# Reshaping a minibinder against a bacterial nuclease domain

The target is the Phage-Barnase-EndoU-ColicinE5/D-RelE like nuclease 2 domain-containing protein from Enterobacteriaceae.

Target sequence: MHILRDKLSHIVEKRVDARERYVKFALDTLVNPYEIWETMYDDGMVRYIFIGTYKQKQQMLVVVAPWDGKVLWNFMHTEAKGLNKHRRGSLLYSR

Starting binder sequence: SDLKKKFNKLKGEADKLYDELIAAADSSSDSSFTPADSDDDDDDAIEFTATSSTDEVGILFSKLINAFGKLAILKIELVIKGRA

Folding the sequences together gives this model.
Amino acid sequence: MHILRDKLSHIVEKRVDARERYVKFALDTLVNPYEIWETMYDDGMVRYIFIGTYKQKQQMLVVVAPWDGKVLWNFMHTEAKGLNKHRRGSLLYSR
Amino acid sequence: SDLKKKFNKLKGEADKLYDELIAAADSSSDSSFTPADSDDDDDDAIEFTATSSTDEVGILFSKLINAFGKLAILKIELVIKGRA
Repeated sequence: MHILRDKLSHIVEKRVDARERYVKFALDTLVNPYEIWETMYDDGMVRYIFIGTYKQKQQMLVVVAPWDGKVLWNFMHTEAKGLNKHRRGSLLYSR
Repeated sequence: SDLKKKFNKLKGEADKLYDELIAAADSSSDSSFTPADSDDDDDDAIEFTATSSTDEVGILFSKLINAFGKLAILKIELVIKGRA
């Protein structure tokens, strides 16, 4: 959990409206995902990867660790490489 | 189904929490922000958990993060059940 505070500050401290915008994208991605992946990380634990796609090459990634209740997200734009490293394992759902 | 109904109820609660978060953010802060660190390219996934906070915005954000975890689990169940 320690790295979460630094990453959270990085995302949510840019601007107040930017923080709310990221949260809305994350919520929308959970409700209406483009894809959901089931993947095993190097620690041998399964995670679910929710991917949302938006206008202007913007993408939202939400990682869920169901055994721990952790939810991580990262908002990305124009960087397909960041998305590709998370699109691994088994595809559970696609639009 | 009961799962879909439960999912929709929790989504409604998350939508309400989001609206409250926006309202609280608007009323509590009106200063111009200059980001201290603005170069946010391709970072690792960001992990959010409920954290204690003394202000209204932080409390609402923590509640919303908790709702996200529950929604994610329900969505996964709906997707798996829908494949049957």

All structures and binding effects described here come from computation, not from measurement.

## Round 1

The starting binder, serving as the parent, received glutamate in place of Asp40 and tyrosine in place of Asp41, loop residues with no steady target contact. The modelled interaction stayed about as strong, and the parent was kept. Glu40 found no partner and Tyr41 only grazed the target's Phe75, probably too little to matter.

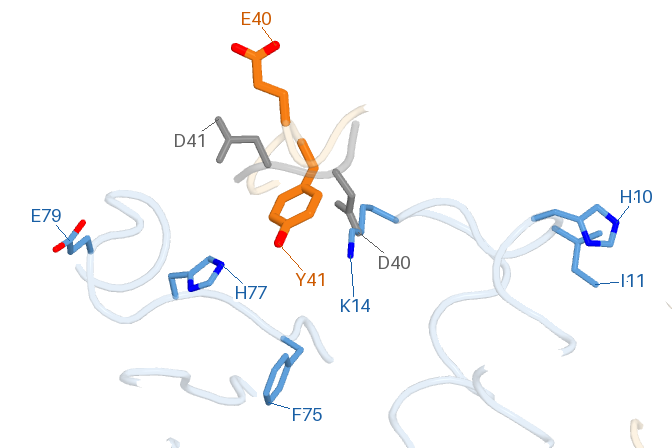
Glu40 and Tyr41 near the target's Lys14, Phe75 and His77, with old side chains gray, new ones orange and target residues blue. Dashes in these pictures mark polar contacts in a single prediction; the discussion ignores those that don't recur across predictions.

## Round 2

Glutamate went in place of Thr49, a binder strand residue resting against the target's Lys70. The replacement was predicted to be harmless but no help, and was dropped. Despite its complementary charge, Glu49 formed no lasting contact with that lysine.

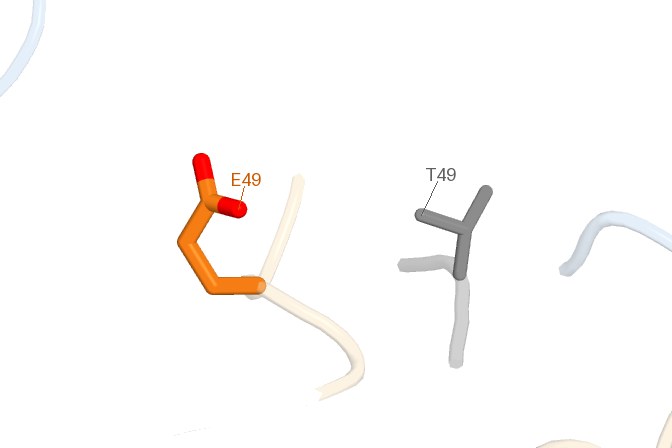
Glutamate in place of Thr49, with no target residue near enough to draw.

## Round 3

The binder took tyrosine in place of Phe33, a loop residue lying against the target's Val16. Computed stability hardly moved, so the parent remained. Tyr33 merely brushed the target's Asp17 and Ala18. The Val16 contact had also vanished in both earlier rounds, suggesting that it contributed little.

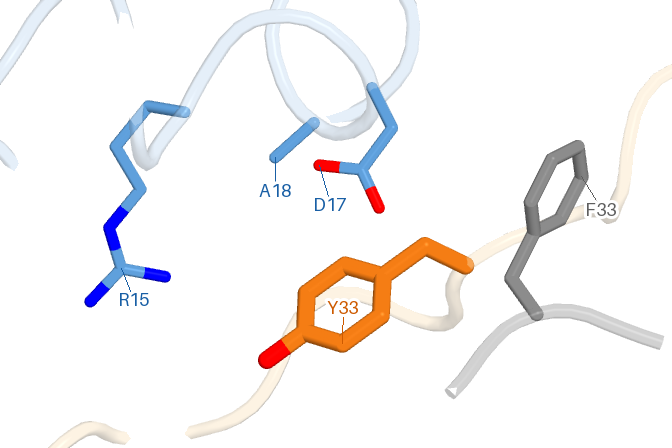
Tyrosine in place of Phe33, beside the target's Arg15, Asp17 and Ala18.

## Round 4

This round put glutamate in place of Asp43, which hydrogen-bonded through the backbone to the target's Asn74, and phenylalanine in place of Leu64, which touched its Val23. The pair was computed to be neutral and was set aside. Phe64 reached the target's Trp73 as well as Val23, while Glu43 lost the hydrogen bond, so gains and losses may have cancelled.

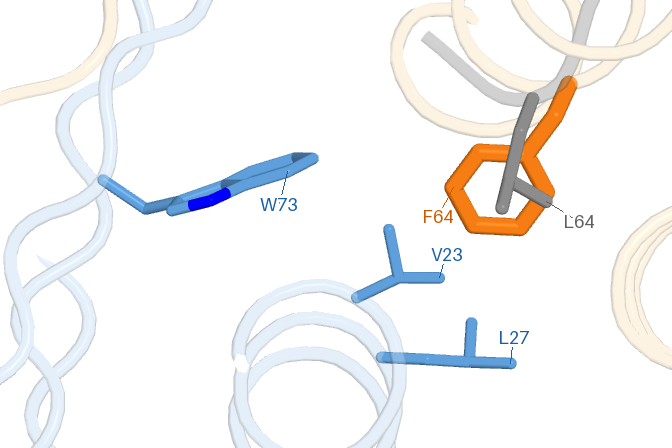
Phenylalanine in place of Leu64, with the target's Val23, Leu27 and Trp73.

## Round 5

The binder received valine in place of Phe7, glutamine in place of Glu47 and aspartate in place of Phe68. On the target, Phe7 had touched Val31, Glu47 had formed a salt bridge with Lys70, and Phe68 had sat among Val23, Ala26, Leu27, Leu30, Val71 and Trp73.

The combination was predicted to destabilize the complex severely and was discarded. No reliable binding arrangement emerged. Putting a charge into Phe68's hydrophobic pocket is a plausible cause, though the other replacements may share the blame.

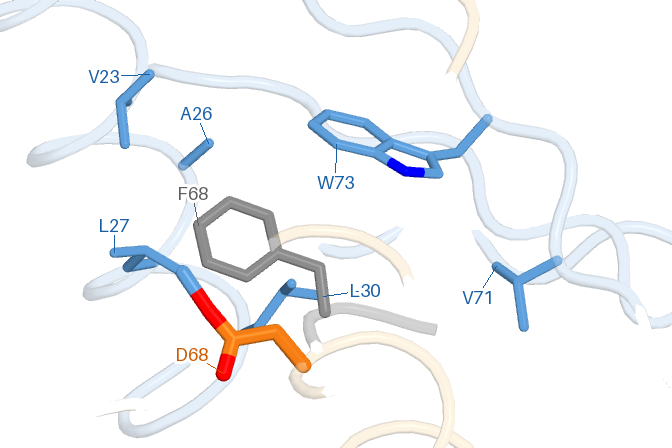
Aspartate in place of Phe68, amid the target's Val23, Leu27, Leu30 and Trp73.

## Round 6

Leucine went in place of both Phe48 and Ile76. The binder's Phe48 had touched the target's Leu8 and Trp73 and shared a backbone hydrogen bond with Val71, while Ile76 lay against the target's Tyr48 and Phe50.

Predicted binding was essentially unchanged, and the parent stayed. Leu48 held only the Trp73 contact, and Leu76 kept its predecessor's partners. Staying hydrophobic may have been enough here.

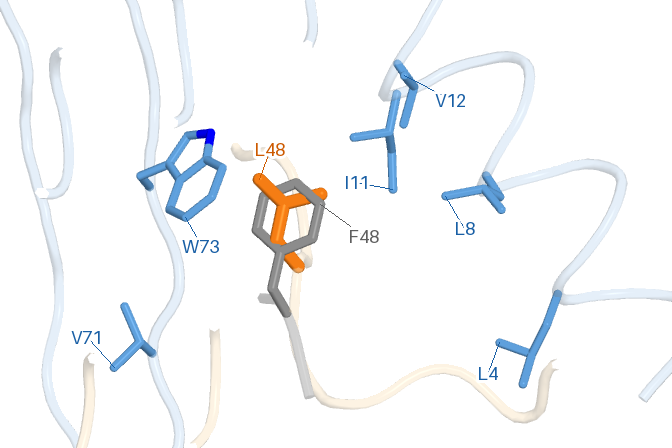
Leucine in place of Phe48, near the target's Leu8, Val71 and Trp73.

## Round 7

Next came glutamate in place of Asp42, which skimmed the target's Met76 and Lys85, and phenylalanine in place of Ile46, which touched Leu8 and paired backbones with Trp73. The modelled interaction was neither stronger nor weaker, and neither replacement was kept. Glu42 had no steady partner and Phe46 only brushed the target's strand. The contacts do not explain why this loosening was tolerated.

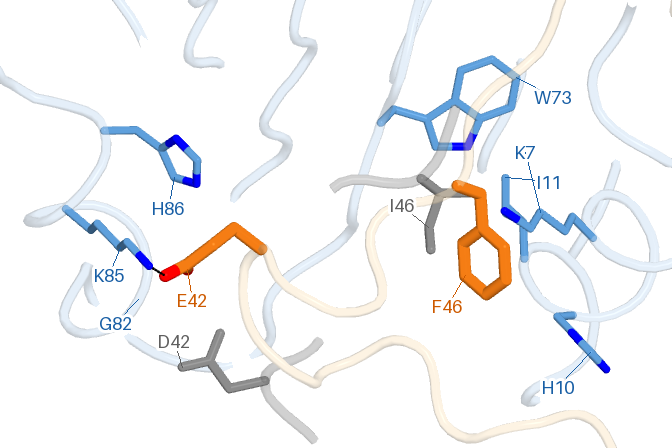
Phe46 and Glu42, with the target's Ile11, Trp73, Lys85 and His86.

## Round 8

The binder took isoleucine in place of Phe7, alanine in place of Leu21 and histidine in place of Asp44. Phe7 had contacted the target's Val31, Asp44 had grazed Asn74, and Leu21 had no steady target contact.

The set was computed to be unfavorable and was rejected. Ile7 lost Val31, Ala21 stayed out of contact, and His44 lightly touched Asn74 and Phe75. New salt bridges to the target's Lys24 apparently could not compensate for lost packing, though no single replacement can be blamed.

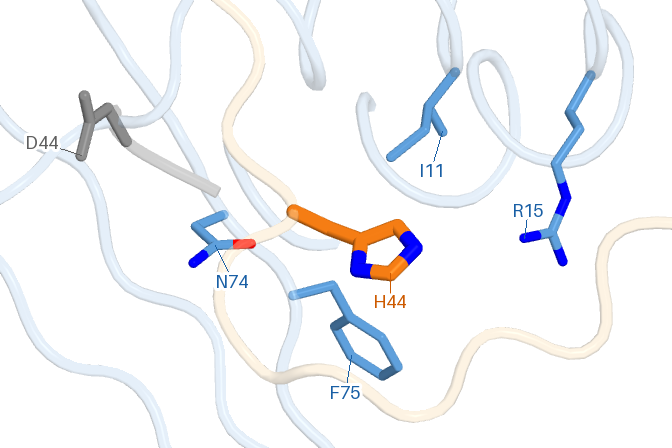
Histidine in place of Asp44, near the target's Arg15, Asn74 and Phe75.

## Round 9

Leucine was introduced in place of Arg83, a loop residue near the binder's end with no steady target contact. This was predicted to stabilize the complex, and the variant became the parent. Leu83 had no lasting partner either. The binder shifted, bringing its Ile46 against the target's Tyr22 while losing other contacts, so the interface offers no clear explanation.

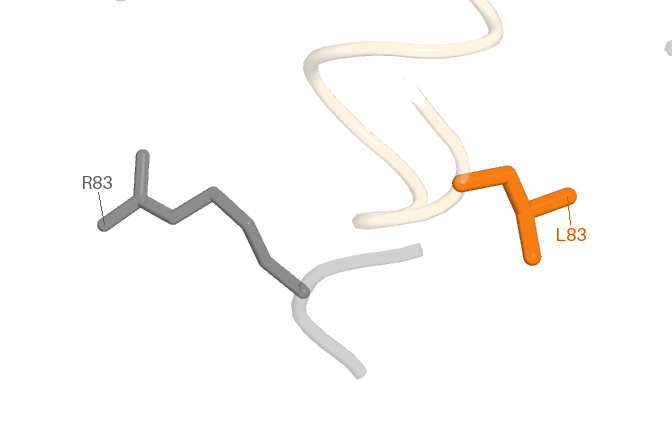
Leucine in place of Arg83, with no target residue within drawing range.

## Round 10

Arginine went in place of Asp26, which had no steady target contact, and isoleucine in place of the binder's Gly69, which just reached the target's Val71. The modelled interaction got stronger, and both were carried forward.

Arg26 formed a salt bridge with the target's Glu20, and Ile69 nestled against the target's Pro66, Gly69 and Val71. Both a better charge match and a filled gap are plausible reasons, and their shares cannot be separated.

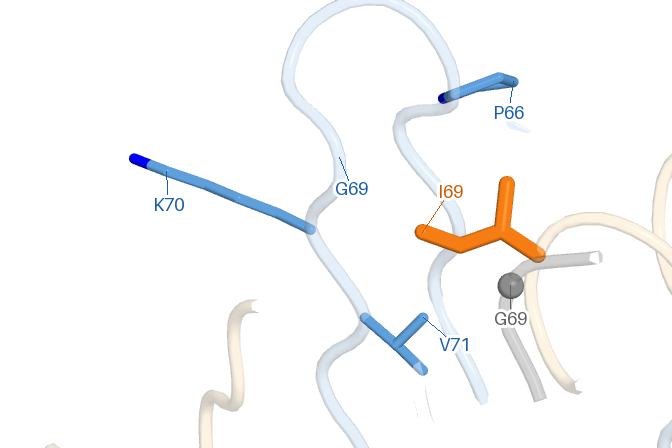
Isoleucine in place of the binder's Gly69, facing the target's Pro66, Gly69 and Val71.

## Round 11

The sole replacement was alanine in place of Phe7, the binder helix residue leaning on the target's Val31. It was predicted to be very harmful, and the parent was retained. Ala7 lost that contact, and as the binder shifted, its Ile22 left the target's Glu20 and its Phe61 left Trp73. The phenyl ring may help seat the helices, directly or by supporting the binder's fold.

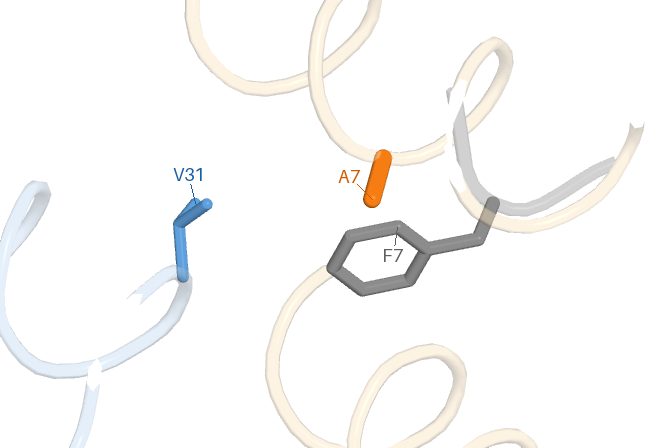
Alanine in place of Phe7, opposite the target's Val31.

## Round 12

This round combined tryptophan in place of Phe7, serine in place of Asp30 and leucine in place of Phe48. Phe7 had touched the target's Val31, Phe48 had engaged Val71 and Trp73, and Asp30 had no steady partner.

The modelled interaction weakened, so the variant was dropped. Trp7 and Leu48 preserved those contacts and Ser30 added none, but the binder's Ala14, Tyr18 and Phe68 each lost one. Since Leu48 had been tolerated in round 6, the bulkier Trp7 is a suspect, though an unproven one.

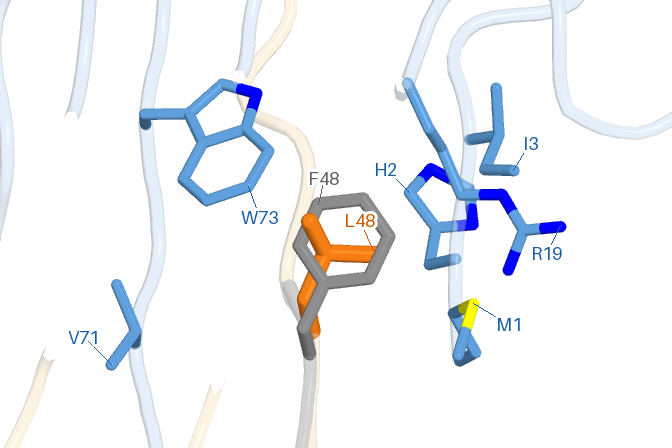
Leucine in place of Phe48, with the target's Ile3, Val71 and Trp73.

## Round 13

The binder received tyrosine in place of Phe68, whose ring lay among the target's Ala26, Leu27, Leu30, Val71 and Trp73. The replacement was computed to be unfavorable and was not kept. Tyr68 hydrogen-bonded to the backbone of the target's Val23 but lost Val71. Burying a hydroxyl in this nonpolar pocket probably cost more than the bond returned.

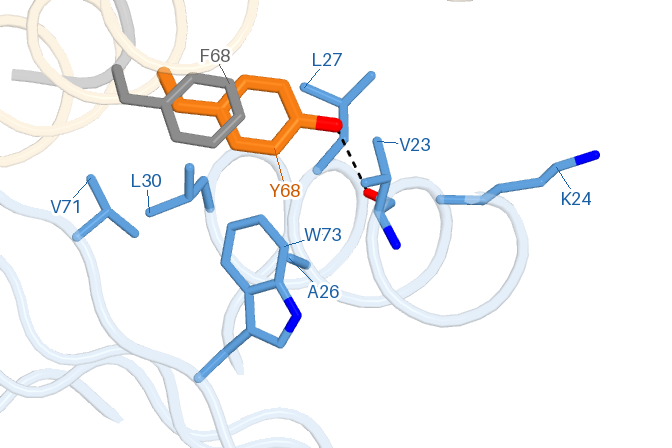
Tyrosine in place of Phe68, among the target's Val23, Leu27, Leu30 and Trp73.

## Round 14

Tyrosine went in place of Phe7, alanine in place of Asp15 and glutamine in place of Phe68. On the target, these had respectively touched Val31, brushed Leu27 and filled the hydrophobic pocket. A large destabilization was predicted, and the parent stayed. The binder could not be placed with any certainty. A polar amide in the pocket may be responsible, but its effect was not isolated.

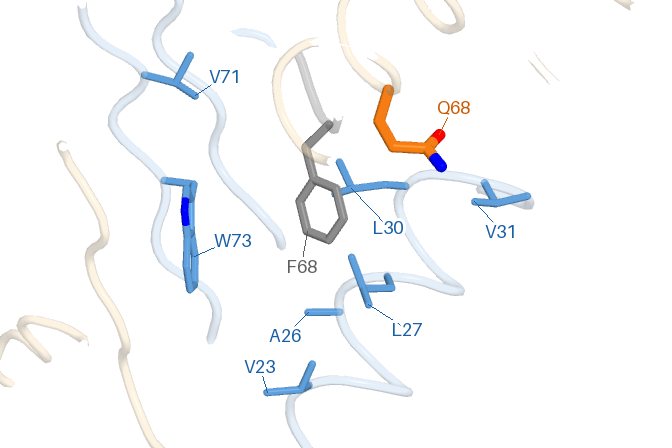
Glutamine in place of Phe68, with the target's Leu27, Leu30, Val71 and Trp73.

## Round 15

The binder took tyrosine in place of Phe33, lysine in place of Asp42 and alanine in place of Phe68. In this parent, Phe33 touched the target's Arg19, Asp42 formed a salt bridge with Lys85 and a hydrogen bond with His86, and Phe68 occupied the pocket.

Together they were predicted to be harmful and were abandoned. Tyr33 and Lys42 had no steady partners, and Ala68 scarcely reached the target's Leu27 and Leu30. The emptied pocket and the reversed charge could both have contributed.

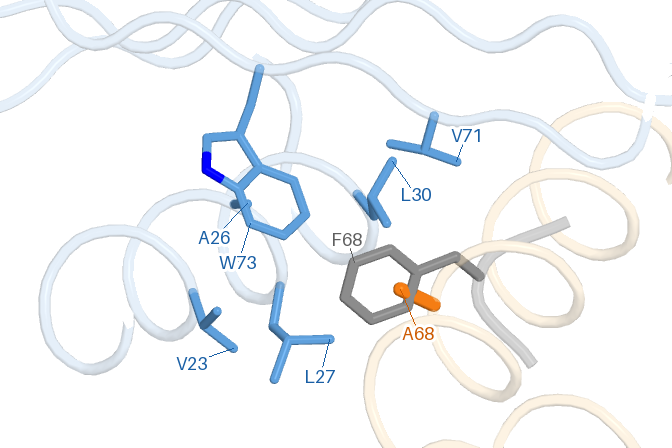
Alanine in place of Phe68, facing the target's Leu27, Leu30 and Trp73.

## Round 16

This round put tyrosine in place of Asp15, isoleucine in place of Ser32 and valine in place of Ile76. Asp15 had grazed the target's Leu27, Ser32 had no steady partner, and Ile76 had touched the target's Tyr48 and Phe50.

The set was computed to be favorable and was adopted. On the target, Tyr15 spread across Lys24, Leu27 and Val31 and hydrogen-bonded to Asp28, Ile32 met Arg19, and Val76 added Leu92 to the earlier partners. Broader packing probably outweighed the lost Lys70 contacts, though the credit belongs to the set.

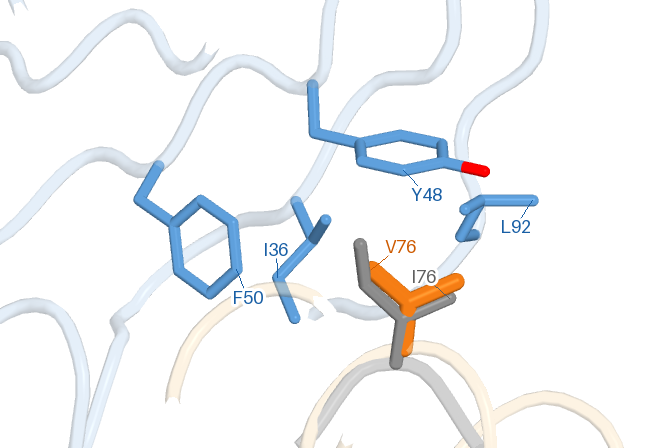
Valine in place of Ile76, with the target's Ile36, Tyr48, Phe50 and Leu92.

## The resulting design

The best design came from round 16 and carried Tyr15, Arg26, Ile32, Ile69, Val76 and Leu83. It was predicted to form a far more stable complex than the starting binder, with a confidently modelled interface.

Final binder sequence: SDLKKKFNKLKGEAYKLYDELIAAARSSSDSIFTPADSDDDDDDAIEFTATSSTDEVGILFSKLINAFIKLAILKVELVIKGLA

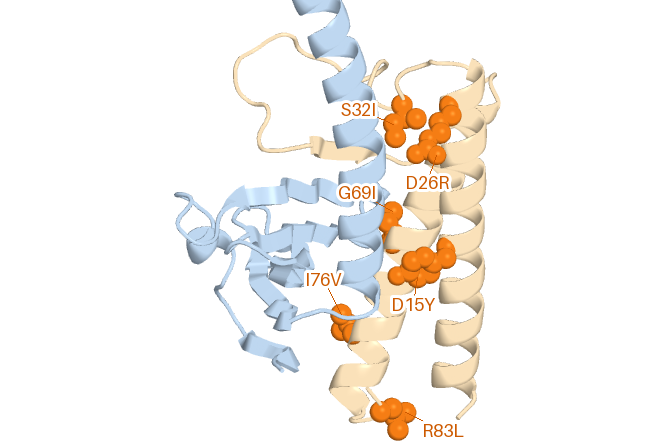
The whole final complex, with the target pale blue, the binder pale orange and the changed side chains as orange spheres.

## What this target wants

The predictions favor phenylalanine at binder position 68, filling the pocket formed by the target's Ala26, Leu27, Leu30, Val71 and Trp73. Around it they favor nonpolar side chains: the binder's Phe61 and Ile65 on Trp73, Ile69 on Val71, and Ala72 and Val76 on Phe50. Binder residues 46 and 48 pair backbones with the target's strand and appear more tolerant of hydrophobic replacements.

Along the target's helix, the favored combinations placed aromatic Tyr15 over Leu27, positive Arg26 opposite Glu20 and nonpolar Ile32 against Arg19. The predictions also favor Leu83, for unclear reasons, and keeping Phe7, although it had no steady target contact in the final model.

They argue against shrinking position 7 and against polar, charged or small residues at 68, with alanine at 7 and tyrosine at 68 the cases tested alone.